The target is a thioesterase from Bacteroidota.

Target sequence: MYTIDLTVRGFHCDMFAHVNNARYLEFLEEARWEWLNTISSVKYFQEKNISFIVVSVHINYRRPAVLNDVLSIVTTPQGTGQRSATVKQEVIRKADGKLIADAEVVFAIIDNHTGKSIVLDDEMKELFTRLPDPSDS

Starting minibinder sequence: SDEDLPPKSINAKGLDENGKDIFVQEERDKGVWVLKTFDEDGNLLFEAITRDAPIMRELLVRELIKVRRQ

Folding the sequences together gives this model.
Amino acid sequence: MYTIDLTVRGFHCDMFAHVNNARYLEFLEEARWEWLNTISSVKYFQEKNISFIVVSVHINYRRPAVLNDVLSIVTTPQGTGQRSATVKQEVIRKADGKLIADAEVVFAIIDNHTGKSIVLDDEMKELFTRLPDPSDS
Amino acid sequence: SDEDLPPKSINAKGLDENGKDIFVQEERDKGVWVLKTFDEDGNLLFEAITRDAPIMRELLVRELIKVRRQ
């Protein structure tokens, strides 16, 4: 699985000691960067002069998380379009396996020279649909 | 500027304090941010429109706090 773990800290929480809902968007972003680093490298994006830009997020808040919870953020490829790719992201509390939040994130690849989205070639489609190595949990 | 960035949307769903679905939608297009919150019947509960990204971020946080656990 493409996964990162993070521990909820006091500065993540609101006055009721629940993770502020906007923080989940930040957690998902960190997990996507780790996923990208796992399937590719900074060199790949630099050589192609391209950027990864989020164009939509659909998020569902299922359960609160609290101080000292350890959250596993699981990122799962969901496919590609002509100019976009989609990942599913799940925020799971490690201690009890409960689903805290889940999201669908659509992103585009931008040519840094033109500032416009590009058509995904076969290499990019393979990268953005690559299944996780079973030993990389 | 944000006017040159592709359109972006954020759609968040959960429950309100009464256990009914609540939806928060944020969209940016051509540097204009629109934030709306709806109840499960489609009634508009909140709306804001601005070109000020820091203000919109503060409003988004305030509206997302209204969303409760399922």

Nothing here was measured at the bench; all structures and effects on binding are model predictions.

Let's talk about S9N+R57K, with the starting design as the reference. The backbone of binder S9, in the first strand, hydrogen-bonded to target V55 and V57, while binder R57, in the helix, formed a salt bridge with target E26. Together the changes badly hurt predicted binding. The model could not place the variant reliably. Asparagine may have suited the strand less well, or lysine may have replaced arginine poorly, but the two effects could not be separated.

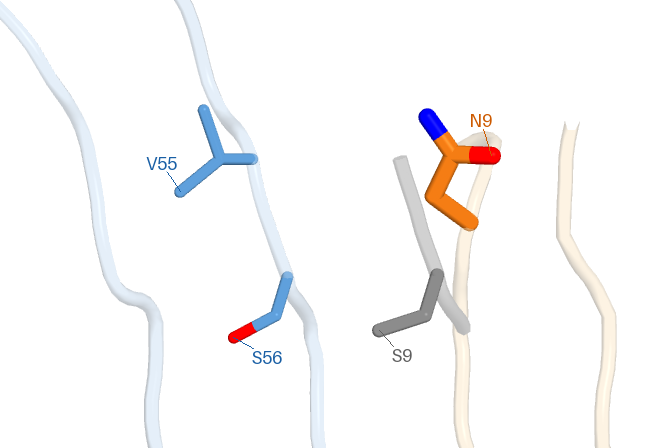
S9N laid onto the reference pose near target V55 and S56, with the old side chain gray, the new one orange and target residues blue. These views use one predicted model apiece and draw its polar contacts as dashes; the discussion ignores those that don't recur across predictions.

L64M changed a binder helix residue that rested against target N21 and A22 and hydrogen-bonded to N21 through its backbone. When it was introduced, the predicted complex was much weaker. No trustworthy bound structure emerged. Methionine is also hydrophobic, so its longer, more flexible shape was the likelier problem.

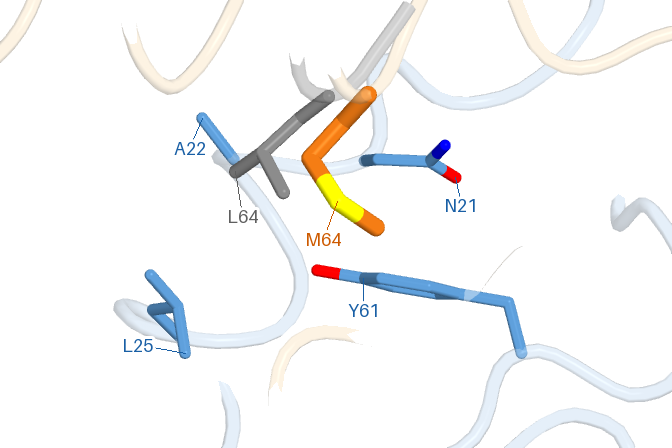
L64M laid onto the reference pose, with target N21, A22, L25 and Y61.

L64I put an isomer of leucine at that same contact with target N21 and A22. For predicted binding, it was strongly detrimental. The binder's position became uncertain. Isoleucine branches closer to the backbone, which may have spoiled the fit despite its equal size.

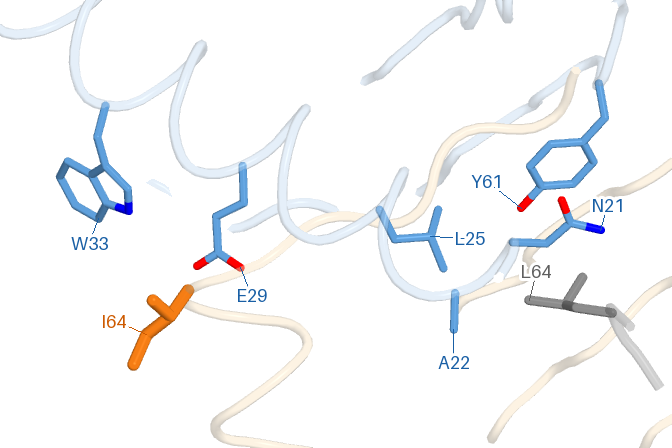
L64I on the reference pose, among target N21, A22, L25, E29, W33 and Y61.

A12L enlarged a residue in the binder's first strand whose methyl group touched target Y61. The model's output was severely impaired binding. There was no dependable pose to inspect, but the space beside the tyrosine was plausibly too small for leucine.

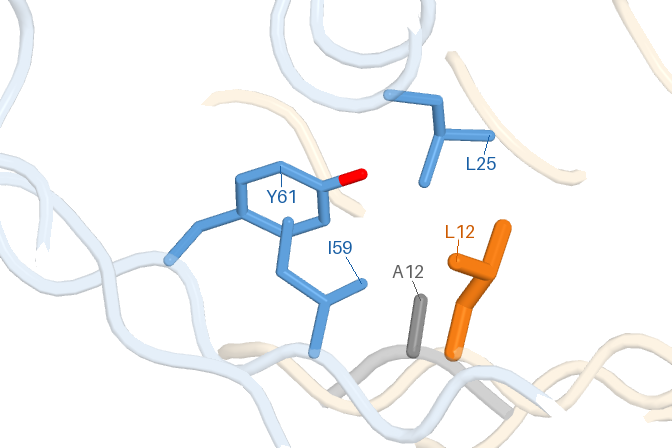
A12L with target L25, I59 and Y61.

K13G removed the side chain from a binder strand residue whose backbone paired with target I59 and Y61. Predicted binding by this variant trailed far behind that of the reference. The model settled on no clear arrangement. Glycine can make the same backbone bonds, so the lysine side chain may have helped hold the strand in shape.

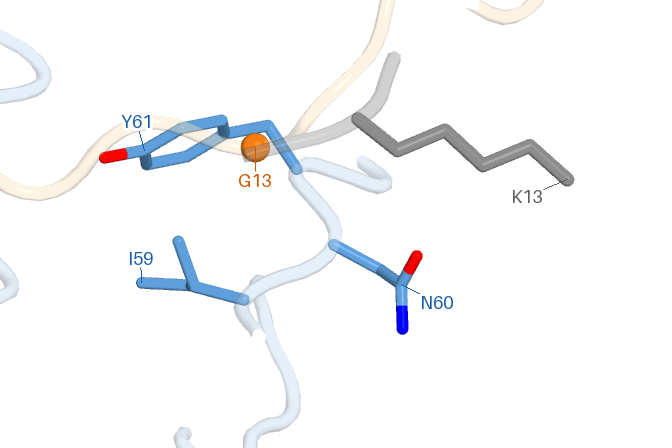
K13G overlaid on the reference pose beside target I59, N60 and Y61.

Now take R69I, in the binder's C-terminal loop, where arginine lay against target R63 and P64. It left predicted binding about the same, and the reference stayed in place. Isoleucine kept both neighbors and added target Y61 and R62, but packing was lost between binder K8 and target V55, and between binder Q70 and target R62. The gains and losses may have canceled out.

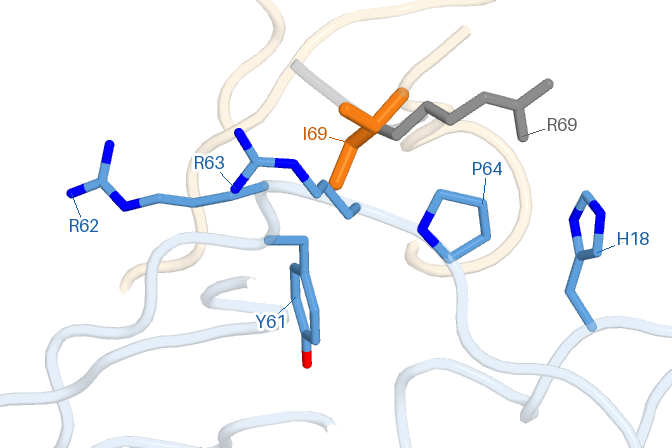
R69I with target H18, Y61, R62, R63 and P64.

L64A trimmed the binder leucine that sat against target N21 and A22 to a methyl group. With this change, the modeled complex was far weaker. Its geometry could not be established. Alanine is very comfortable in helices, which points to lost side-chain packing as the likely cost.

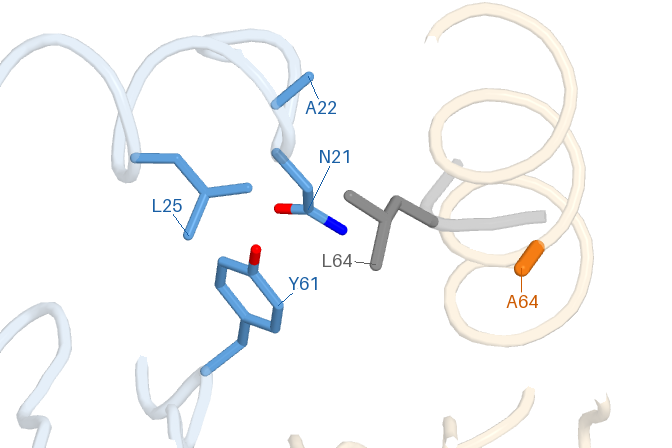
L64A placed on the reference pose near target N21, A22, L25 and Y61.

R57V replaced the binder helix arginine that paired with target E26. The change was predicted to be highly detrimental to binding. No reliable contacts could be read from the result. Valine cannot form a salt bridge and its β-branched side chain is unfavorable in helices, so either could have contributed.

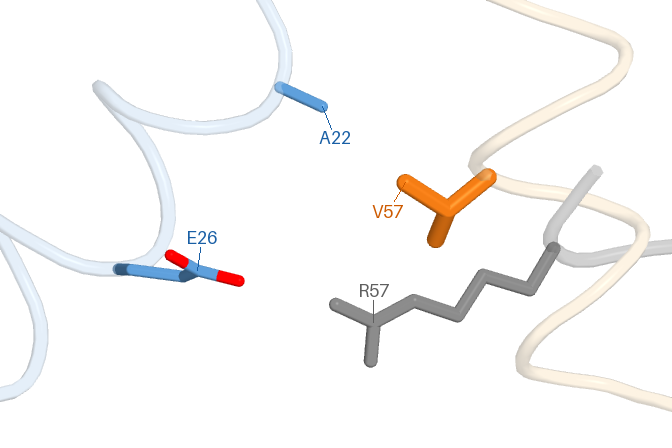
R57V laid onto the reference pose with target A22 and E26.

K13A left a methyl group at the binder position whose backbone bonded to target I59 and Y61. The model returned greatly impaired binding. It offered no convincing docked structure. Glycine's flexibility therefore could not be the whole story at this position. Lysine's length, charge or better strand propensity may have mattered, though the backbone contacts did not reveal which.

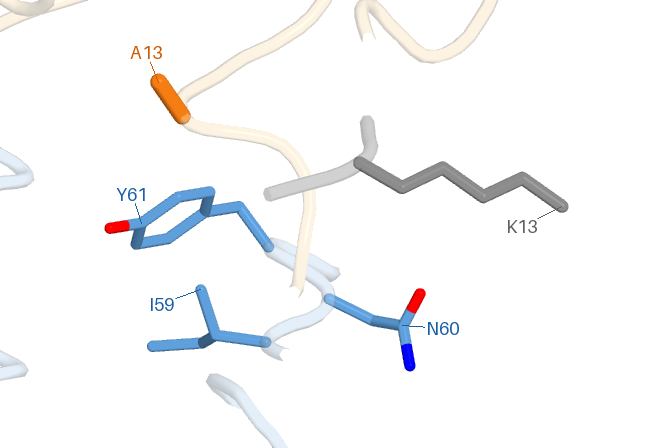
K13A on the reference pose alongside target I59, N60 and Y61.

R69Q put a neutral amide where the binder's loop arginine touched target R63 and P64. Computed binding fell far short of the reference. The variant's placement was unresolved. Loss of charge alone seems an unlikely cause, since isoleucine had been tolerated, and the contacts did not explain the difference.

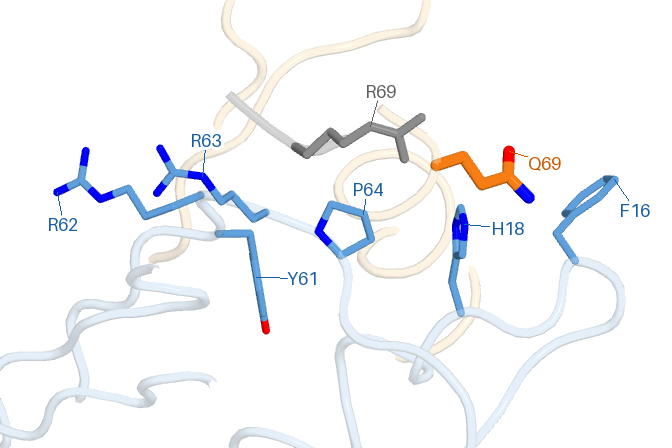
R69Q overlaid on the reference pose near target F16, H18 and Y61 through P64.

Let's turn to V67I. This binder loop valine leaned on target Y61 and made a backbone hydrogen bond to target N21. The change helped predicted binding greatly, and the variant became the reference. Isoleucine preserved both interactions, while binder I65 gained contact with target F16 and binder Q70 stopped packing against target R62. The extra carbon probably filled the space by the tyrosine better and may have shifted the neighboring residues.

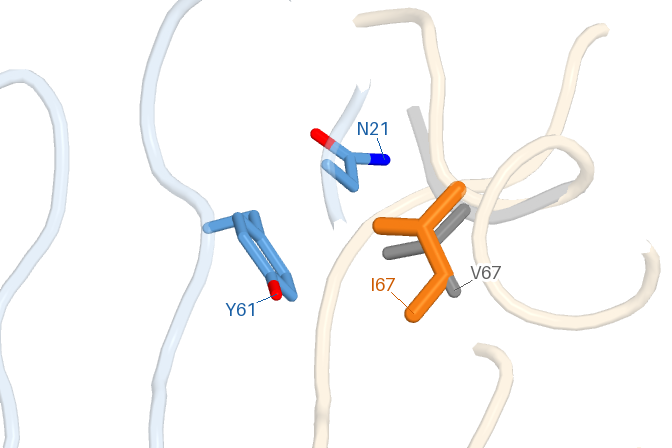
V67I with target N21 and Y61.

S9D, made with I67 in place, added a negative charge where the binder's backbone paired with target V55 and V57. When it was introduced, the complex was predicted to be much weaker. The model found no well-defined binding mode. Aspartate is a poor strand former and may have disturbed the pairing, as asparagine could have in the earlier double change.

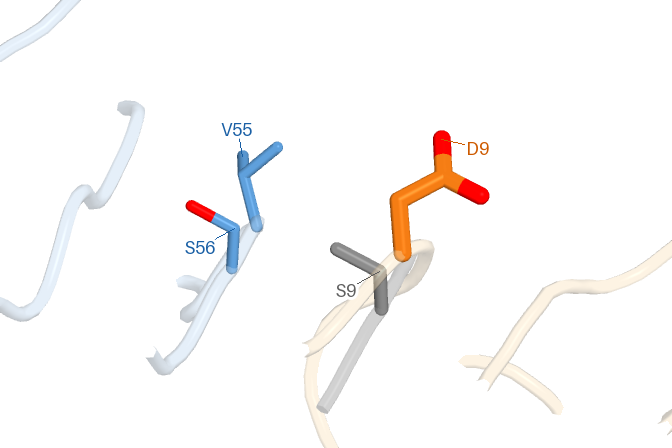
S9D laid onto the reference pose beside target V55 and S56.

K8L changed a binder strand lysine that, in the reference, only grazed target I53, V54 and V55. For predicted binding it was beneficial, and it joined V67I in the new reference. Leucine nestled against target V54 and V55, binder P6 met target I53, and binder I10 regained contact with target V57. A nonpolar side chain likely suited this hydrophobic stretch better and helped seat the strand.

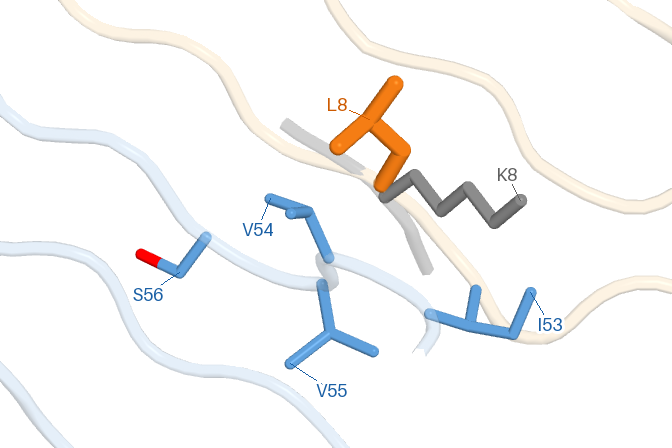
K8L with target I53, V54, V55 and S56.

R57I replaced the binder helix arginine, which had no persistent target contact in this reference. The model's output was impaired binding, so arginine stayed. Isoleucine found no lasting partner either, and binder I65 lost contact with target F16. Direct contacts at the changed position did not explain the result. As with valine, β-branching may have unsettled the helix, or a looser attraction to target E26 may have been lost.

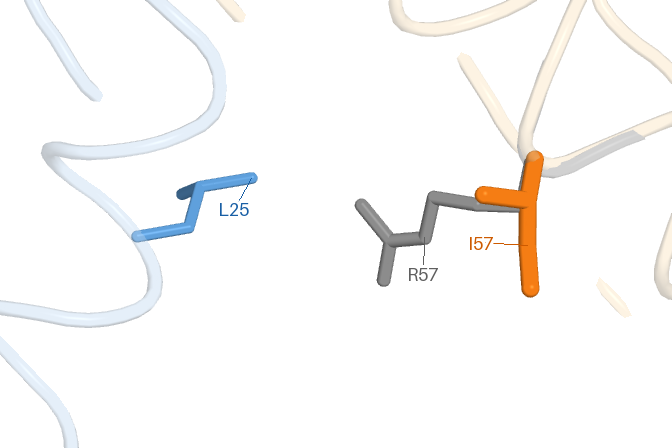
R57I with target L25.

I67N made a polar residue of the binder isoleucine that touched target Y61 and bonded through its backbone to target N21. Predicted binding trailed that of the reference. Asparagine still touched the tyrosine, as binder L64 now did too, but the hydrogen bond from position 67 to target N21 disappeared. A hydrophobic side chain probably helped position the loop for that bond.

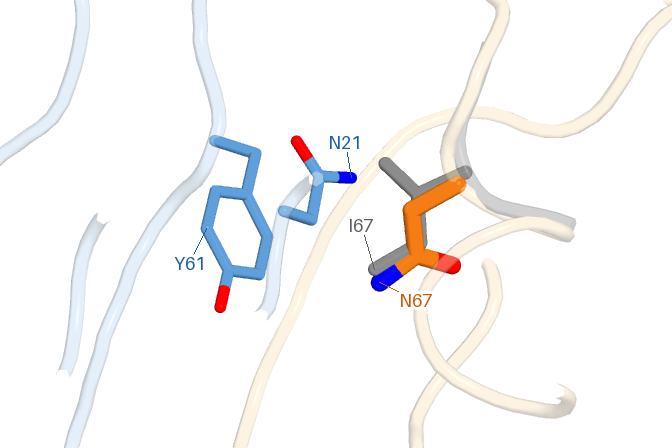
I67N with target N21 and Y61.

Let's talk about I65S+R69N. In the reference, binder I65 in the helix rested on target F16, while binder R69 in the loop only brushed target R62. The pair helped predicted binding and was kept. Binder S65 made just a glancing contact with target N21, whereas binder N69 hydrogen-bonded to the backbone of target Y61 and lay against Y61 and R62. The short amide may have anchored the loop in a way the longer glutamine could not, but neither change was tested alone, so neither can take the credit.

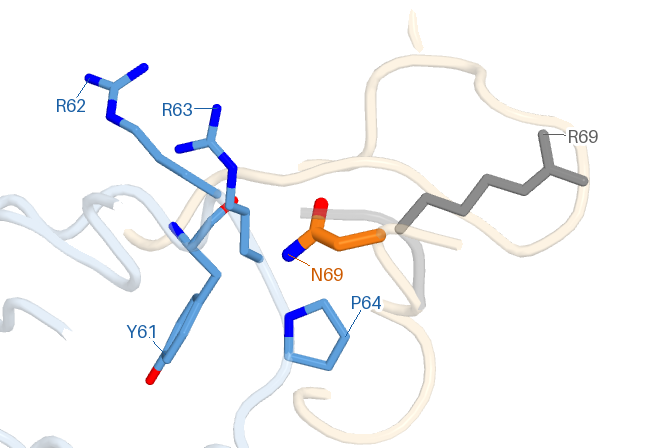
The R69N change of I65S+R69N, with target Y61, R62, R63 and P64.

The best design overall carried K8L+I65S+V67I+R69N. It had a confidently modeled interface and was predicted to bind far better than the starting design.

Final sequence: SDEDLPPLSINAKGLDENGKDIFVQEERDKGVWVLKTFDEDGNLLFEAITRDAPIMRELLVRELSKIRNQ

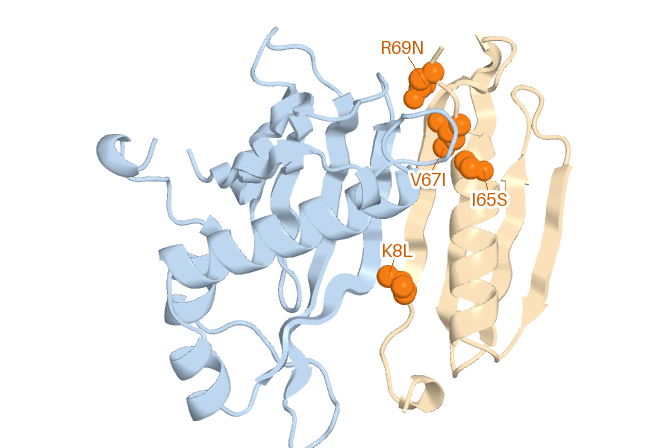
The whole final complex, with the target pale blue, the binder pale orange and side chains that differ from the start as orange spheres.

For this target, the predictions favored a binder strand that paired, through the backbones of S9, N11 and K13, with target V55, V57, I59 and Y61. Along that strand they preferred leucine at binder position 8 against target V54 and V55, and the small alanine at 12 beside target Y61. Side chains mattered even where the bonds came from the backbone, with serine favored over aspartate at 9 and lysine over glycine or alanine at 13.

In the binder's helix, the predictions favored arginine at 57, which again formed a salt bridge with target E26 in the final complex, and leucine at 64 against target N21 and A22. In the following loop they favored isoleucine at 67 against target Y61, and asparagine at 69 in combination with serine at 65, an arrangement in which binder R68 covered target F16. The choices to avoid in this part of the binder, as modeled, were valine or isoleucine at 57, a smaller or differently shaped hydrophobe at 64, asparagine at 67 and glutamine at 69.